The target is NifW, a nitrogenase-stabilizing/protective protein from Vibrio, with this sequence: MYLELESDFTEQLALLETAEDFLDYFVVDYDPELVEKKHIPLLRLFQKLLVCKPNADYATYQKSLRLAYKQISLGHEPMIAAGGCASCASDCSASGE

The binder is a nanobody, numbered sequentially along its chain, and it starts as: QVQLVETGGGLVQPGGSLRLSCTASGFTFDVTFMNWVRQAPGKGLEWLSGIWWFGGIAYYADSVKGRFTISRDNAKNTLYLQMNSLQPDDTAVYFCAKGALPRPRSSELLSGAIWGQGTQVTVSS

Structure prediction before any mutation:
């Protein structure tokens, strides 16, 4: 059983409730007024970016949260609930395909 | 408006099993940490289990670890608690609650947590 190594990180995750809690814990700078307005889309995008990463560590969570925040701050809100690893192959292209 | 409705309680014999359900509405269930707590007659609230909104991470109090299993179905906005090997000491009103995991060293729950009306579980022969 290796719960103690994971329990420190996973236990701390369970204490986080709001989007601000996650941003503070992962040390992601943010505009409080923007987060207040868009915390739900932010958390959903954060969750979507983590769906394919069940064993992610602090650094992977931080990177995913930073990316989610950046997209929300630029006005990019993926409103399509259908998502996951399969749609990433076609929608993750950086070009205007 | 936030609403939580617990169902599935009842009378069972010692050693029996029950599955509780909690249907949620009025909030974004799929990005919310969810918990089960209980209150036995004349006692305070006891946190039992929590489940992070990203599936696969579940938390249990030592008193129920190995006997109870928490799960969720985000598509149905429903939280579940499978209770096995029930004993008379498990007799209580069971509530689901939204909010972060209570502090690990305290049985106190966060002030302002939102709760359902509860479902009675009675374990008696």
């Amino acid at each position: 059983m290796y719960l103690e190594l994971e329990s420190d990180f996973t236990e701390q995750l369970a204490l986080l409730e709001t989007a601000e809690d996650f941003l503070d814990y992962f040390v992601v700078d943010y505009d409080p007024e923007l987060v207040e307005k868009k915390h739900i889309p932010l958390l959903r995008l954060f969750q979507k970016l983590l769906v394919c990463k069940p064993n992610a560590d602090y650094a992977t969570y931080q990177k995913s949260l930073r990316l989610a925040y950046k997209q929300i701050s630029l006005g990019h809100e993926p409103m399509i609930a259908a998502g996951g690893c399969a749609s990433c192959a076609s929608d993750c292209s950086a070009s205007g395909e | 408006q936030v609403q939580l409705v617990e169902t599935g309680g009842g009378l069972v014999q010692p050693g029996g099993s029950l599955r509780l359900s909690c249907t949620a509405s009025g909030f974004t269930f799929d990005v919310t940490f969810m918990n089960w707590v209980r209150q036995a007659p004349g006692k305070g609230l006891e946190w039992l289990s929590g489940i992070w909104w990203f599936g696969g991470i579940a938390y249990y109090a030592d008193s129920v670890k190995g006997r109870f299993t928490i799960s969720r179905d985000n598509a149905k906005n429903t939280l579940y608690l499978q209770m096995n090997s029930l004993q008379p000491d498990d007799t209580a009103v069971y509530f689901c609650a939204k909010g972060a995991l209570p502090r690990p060293r305290s049985s106190e729950l966060l002030s302002g947590a939102i709760w359902g009306q509860g479902t009675q579980v009675t374990v008696s022969s």

Every structure and effect we discuss comes from computational prediction of the interface, and none is measured.

We begin with Y59Q in the binder's CDR2 loop. The starting design cannot be placed reliably on the target, so we cannot say what Y59 touches. The substitution is predicted to impair binding. The variant has no dependable pose either, so contacts offer no explanation, and the start remains our parent sequence, the best design so far.

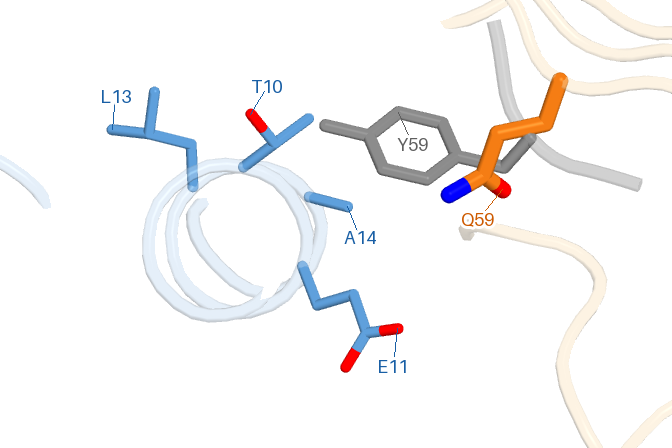
Y59Q is shown near target T10, E11, L13 and A14, with the old side chain gray, the new one orange and target residues blue. Dashes in these pictures mark polar contacts in a single prediction; the text counts only contacts that most of the models share.

Round two pairs V31I in CDR1 with W52L in CDR2, again with the old contacts unknown. Predicted binding is stronger, and both enter the parent sequence. Now a pose emerges: binder I31 rests against target I40, L43 and R44, and binder L52 against target L13 and A14. Isoleucine may fill a nonpolar patch better than valine, and leucine may fit where tryptophan is too bulky, but we cannot separate the two effects.

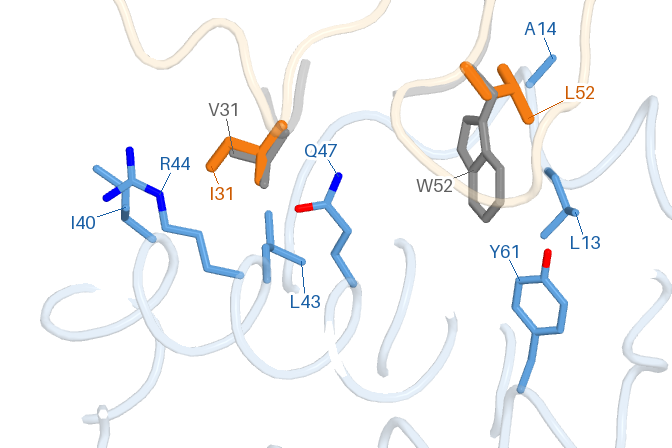
V31I and W52L appear with target residues including L13, A14, I40, L43 and R44.

Next comes F54S in CDR2, replacing a ring that nestles among target L13, F22, L50 and Y61. Predicted binding is far weaker, and the binder no longer settles into a reliable pose. A small, polar serine probably cannot cover this hydrophobic cluster, which suggests that the phenylalanine is an anchor.

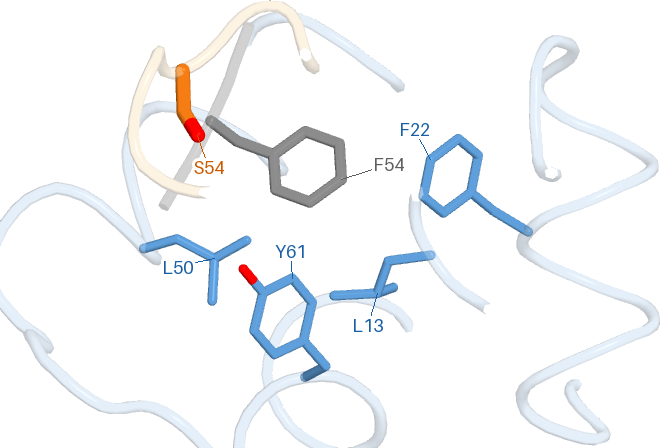
F54S is drawn with target L13, F22, L50 and Y61.

Round four combines D30H and L52M. Binder D30, in CDR1, forms a salt bridge with target R44 and a backbone hydrogen bond to target Q47, while binder L52 lies against target L13 and A14. The pair is predicted to impair binding severely, and the placement becomes uncertain. Losing the negative charge beside the arginine is a plausible cause, though the more flexible methionine may also contribute.

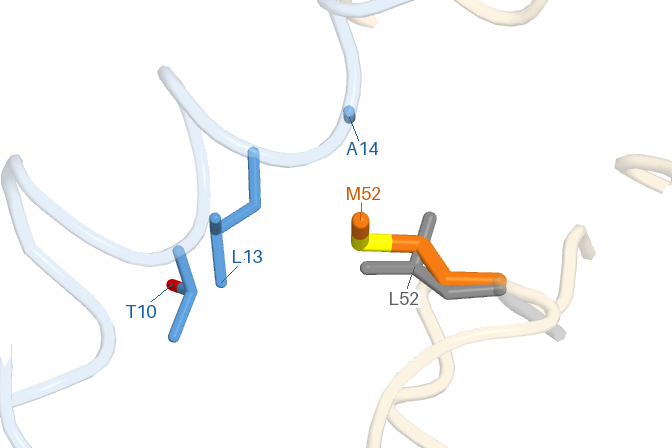
L52M is shown near target T10, L13 and A14, with the variant laid onto the earlier design's pose.

Now take A58T in CDR2 with P102L in CDR3, where neither old residue keeps up a contact with the target. Together they are predicted to improve binding, and both are carried forward. Binder T58 still has no lasting contact, L102 only grazes target L15, and binder L52 loses its packing against target A14. These contacts do not explain the gain, although removing a proline might let CDR3 settle differently.

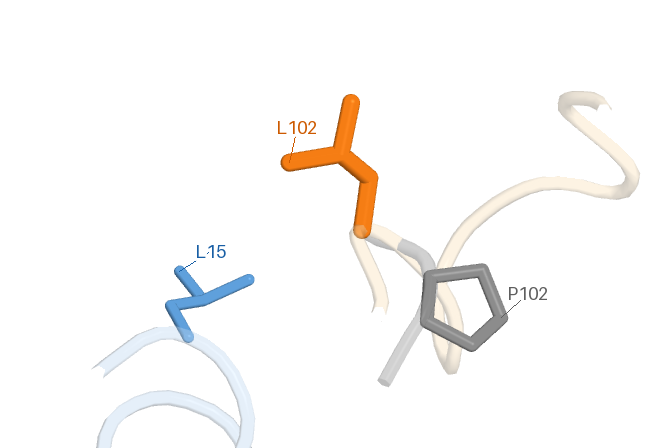
P102L appears beside target L15, with the old binder laid onto the new pose.

Round six is F33M, at a CDR1 position that leans on target A14. Predicted binding strengthens, so M33 joins the parent sequence. The methionine meets the same alanine, so the benefit may lie in fit, with a flexible, unbranched chain adapting to this spot better than a rigid ring.

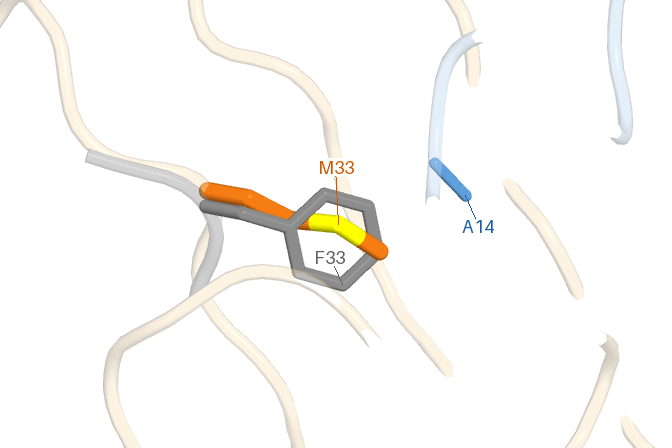
F33M is shown next to target A14.

From there we try M33Y with L102F. Binder M33 sits against target A14, and binder L102 brushes target L15. The result is much weaker predicted binding. The tyrosine hydrogen-bonds to the backbone of target L13 and L16 and packs against A14 and L16, and the phenylalanine also reaches A14. Meanwhile, binder A100 loses target L15, and binder L101 loses both its packing and its backbone-to-backbone hydrogen bond with target A14. The rings may be crowding out CDR3 contacts worth more than those they add.

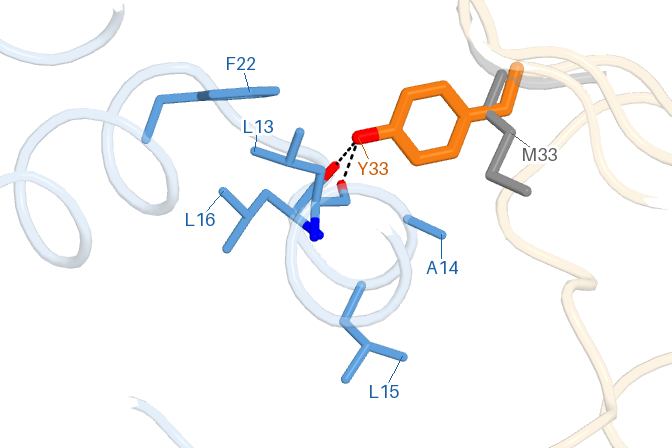
M33Y is drawn among target L13, A14, L15, L16 and F22.

Round eight makes M33I alone, again replacing the methionine that meets target A14. This is predicted to weaken binding greatly. Isoleucine only skims target A14 and L16, binder P104 comes off target L15, and the salt bridge from binder R105 to target E11 disappears. Hydrophobicity alone seems insufficient here, and branching close to the backbone may be the wrong shape.

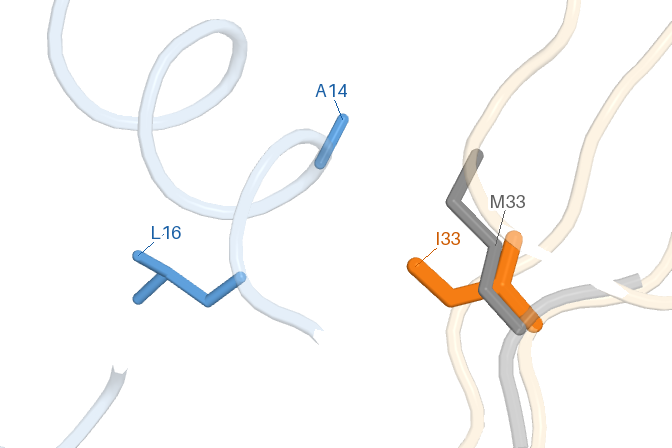
M33I appears with target A14 and L16.

The next pair is G55A in CDR2 and R105M in CDR3. The glycine lightly touches target Y61, and the arginine makes that salt bridge to target E11. Predicted binding is essentially unchanged, and we keep the parent sequence. The alanine touches Y61 just as lightly, while the methionine finds no steady partner. The salt bridge therefore looks dispensable, unless the alanine offsets its loss.

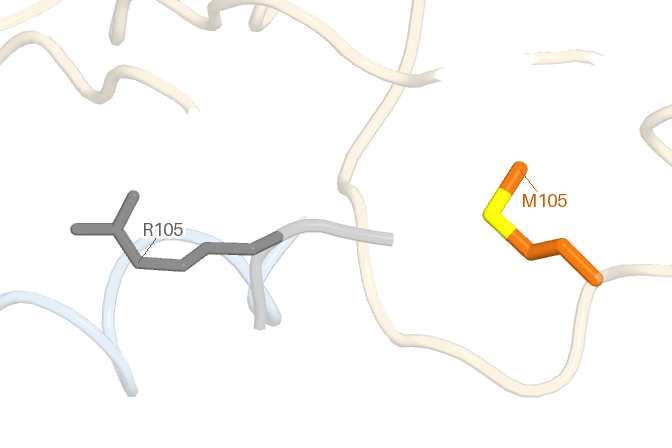
R105M is shown with the old binder laid onto the new pose and no target residue close enough to draw.

In round ten, L52P replaces the leucine resting on target L13. Predicted binding is weaker. Proline holds no contact with the target, and nearby binder F54 loses target L50. It probably both removes useful nonpolar surface and distorts the loop that carries the phenylalanine.

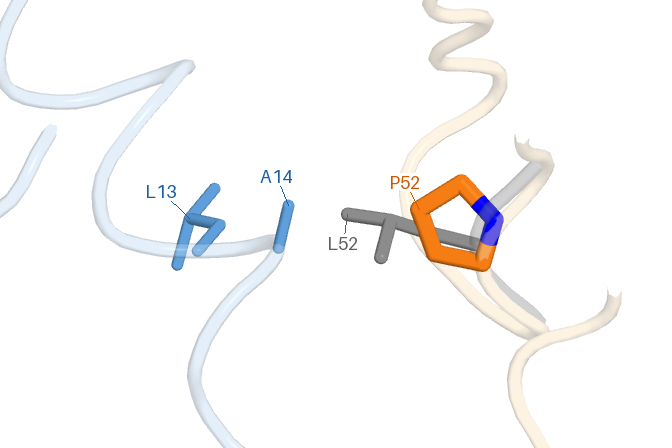
L52P is drawn near target L13 and A14.

Then comes Y59P. In the parent sequence, this tyrosine hydrogen-bonds to the backbone of target T10 and lies across T10, E11 and A14. The substitution is predicted to impair binding sharply. Proline keeps none of those contacts, and although binder L52 regains target A14, binder L101 and P104 let go of target A14 and L15, respectively. The tyrosine may help seat both CDR2 and CDR3 on this helix.

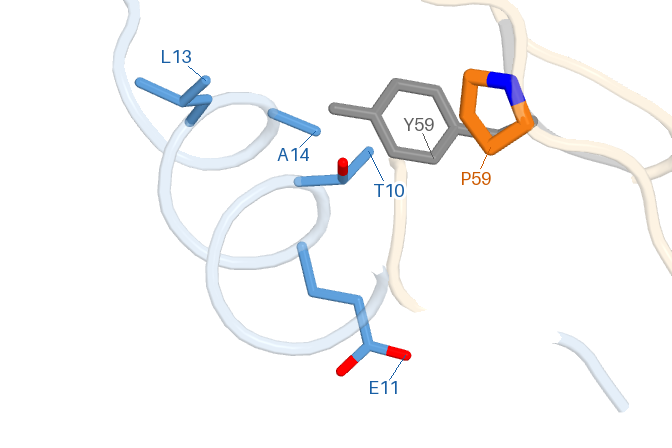
Y59P appears alongside target T10, E11, L13 and A14.

Round twelve tests R103P, at a CDR3 residue in only glancing contact with target L15. Binding is predicted to weaken. The proline has no stable contact, and while binder L52 and L102 pick up target A14, binder L101 loses its hydrogen bond and packing there, and binder P104 loses target L15. A residue that hardly meets the target can apparently still matter through loop shape.

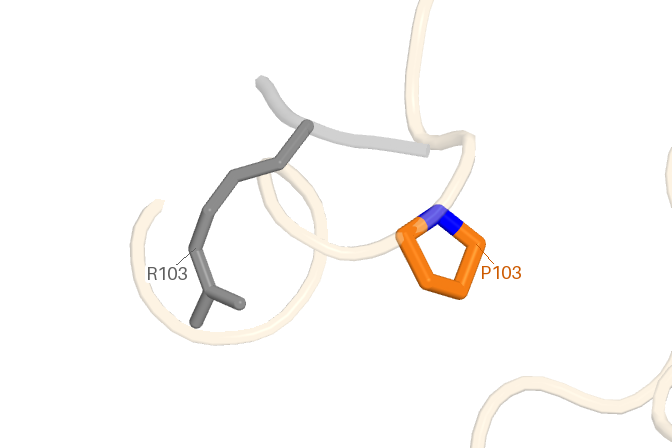
R103P is shown with the old binder laid onto the new pose and no target residue within drawing range.

Now consider W53I in CDR2 with A100H in CDR3. The tryptophan packs against target F22, L43, F46 and Q47, and the alanine against target L15 and E17. Their backbones hydrogen-bond to Q47 and E17, respectively. Predicted binding falls steeply, and the pose shifts. Isoleucine keeps only the backbone bond, and histidine only the packing on E17. Binder F54 trades target L13 for F46, and binder L101 detaches from target A14. Either the lost aromatic surface or the added bulk in CDR3 could be responsible.

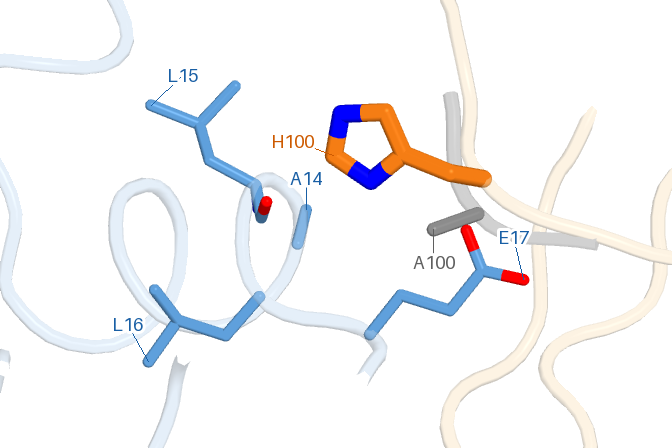
A100H is drawn with target A14, L15, L16 and E17.

Round fourteen joins Y59S to L101I. The tyrosine spans target T10, E11 and A14, and the leucine holds target A14 through packing and its backbone hydrogen bond. Here predicted binding is far weaker. The binder shifts, with S59 against target L5, T58 hydrogen-bonded to target L3 and L52 back on target A14, while binder I101 has no lasting contact. The new contacts apparently cannot replace the original grip on the helix, though we cannot divide the blame between the substitutions.

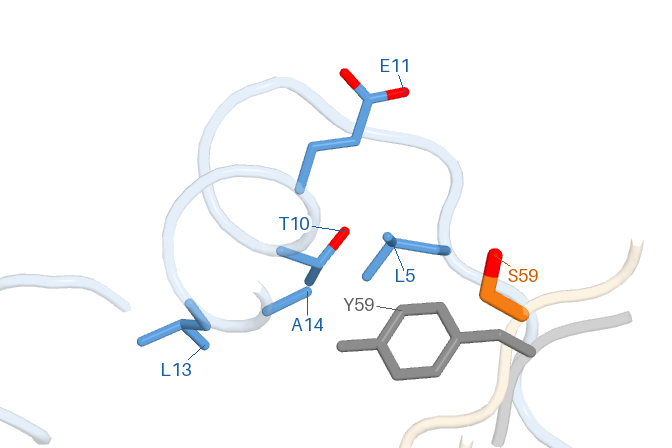
Y59S appears with target L5, T10, E11, L13 and A14.

Next are M33F and L110K, replacing the methionine against target A14 and a CDR3 leucine against target E17. The combination is predicted to impair binding substantially. Phenylalanine still meets A14 and lysine gains a salt bridge to E17, but binder L101 loses its hold on target A14. Round six already favors methionine over phenylalanine, so the reversal probably contributes, and the lysine's own effect remains unknown.

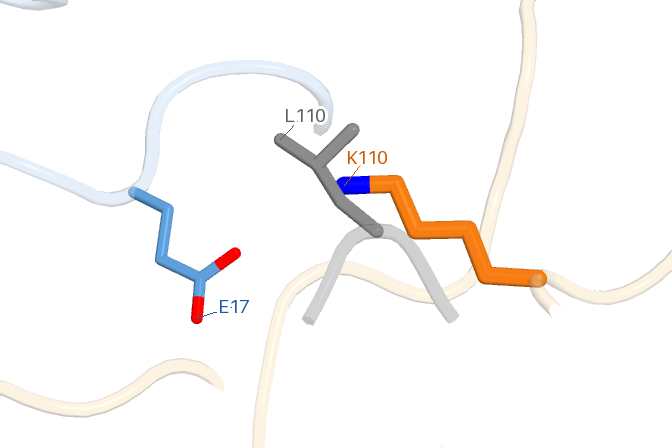
L110K is shown beside target E17, with the old binder laid onto the new pose.

Round sixteen brings L110V and S111N in CDR3, where the leucine rests on target E17 and the serine just reaches it. Predicted binding holds about level, and the parent sequence stays. Valine only grazes E17, and asparagine makes no consistent contact, suggesting that these side chains contribute little.

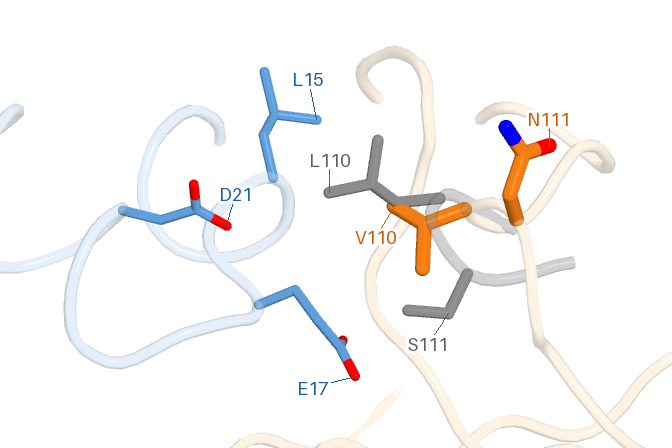
L110V and S111N are drawn near target L15, E17 and D21.

We turn to T28E in CDR1 with L101V. The threonine lies against target I40, and the leucine packs and hydrogen-bonds with target A14. Predicted binding comes out weaker. Glutamate keeps I40 and adds a salt bridge to target R44, but valine scarcely reaches A14, and binder P104 and R105 lose target L15 and E11, respectively. The loosening of CDR3 probably outweighs whatever the new charge pair offers.

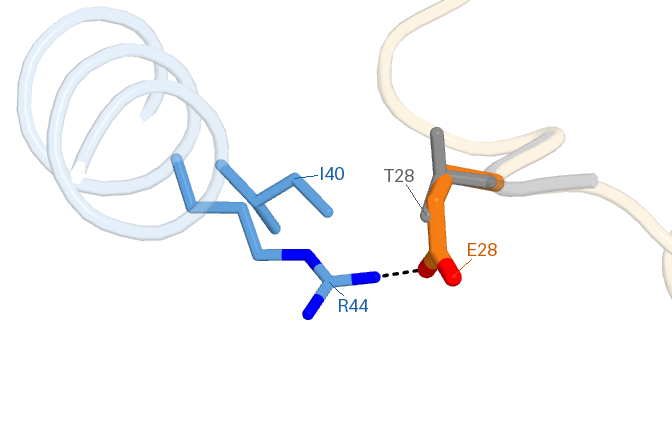
T28E appears with target I40 and R44.

Round eighteen combines Y59R with G99H, changing the tyrosine on target T10, E11 and A14 and a CDR3 glycine that brushes target E17. The pair is predicted to weaken binding greatly. Arginine packs against T10 and A14 without the tyrosine's hydrogen bond, and histidine still only brushes E17. In a shifted pose, binder L52 regains target A14, but binder A100 loses its packing on target L15 and E17, and binder L101 its backbone bond to target A14. Either substitution might be unseating CDR3.

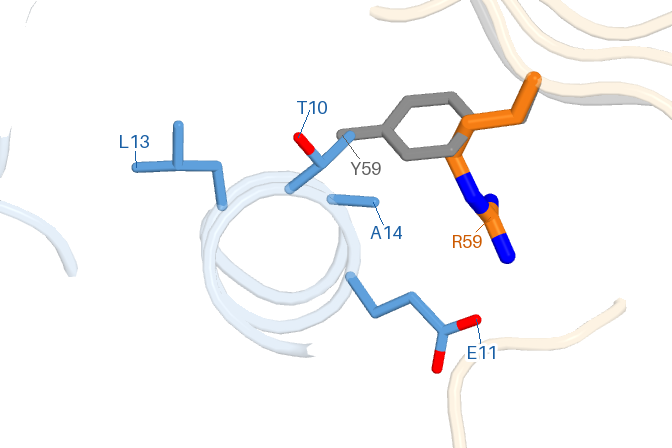
Y59R is shown with target T10, E11, L13 and A14.

The best design overall is therefore the parent sequence from round six, carrying V31I, F33M, W52L, A58T and P102L. It has a confidently modelled interface and far stronger predicted binding than the start, and it reads: QVQLVETGGGLVQPGGSLRLSCTASGFTFDITMMNWVRQAPGKGLEWLSGILWFGGITYYADSVKGRFTISRDNAKNTLYLQMNSLQPDDTAVYFCAKGALLRPRSSELLSGAIWGQGTQVTVSS

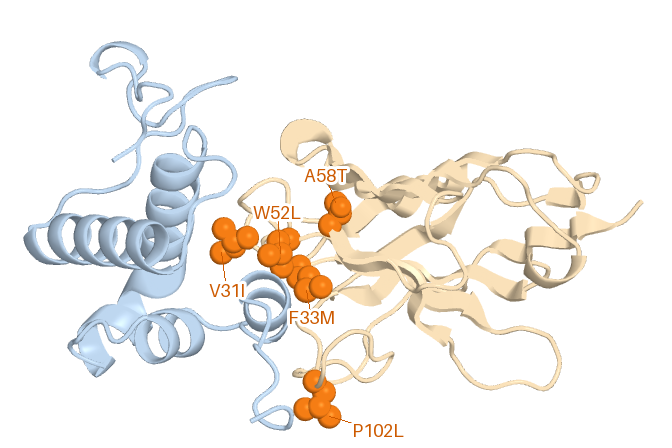
The whole final complex is shown with the target pale blue, the binder pale orange and the side chains that differ from the start as orange spheres.

So what does NifW want from a binder? The predictions favor aromatic side chains on its hydrophobic surface: binder F54 against target L13, F22, L50 and Y61 and, on less direct evidence, binder W53 against target F22, L43 and F46. Beside them, they favor a nonpolar I31 and an acidic D30 on the binder near target R44, although neither is tested alone.

Along the target helix from T10 to L15, the predictions favor leucine at binder position 52, tyrosine at 59 and a flexible methionine at 33. They also favor a CDR3 that keeps A100 against target L15 and E17 and preserves the backbone hydrogen bond from binder L101 to target A14. Every variant seen to lose that bond has weaker predicted binding. Binder positions 55, 105, 110 and 111 look more tolerant.

The predictions argue against rings or early branching at binder position 33, proline at 52, 59 or 103, and possibly added bulk at 99 or 100. They also disfavor new hydrogen bonds and salt bridges when these come at the cost of CDR3's fit against the helix.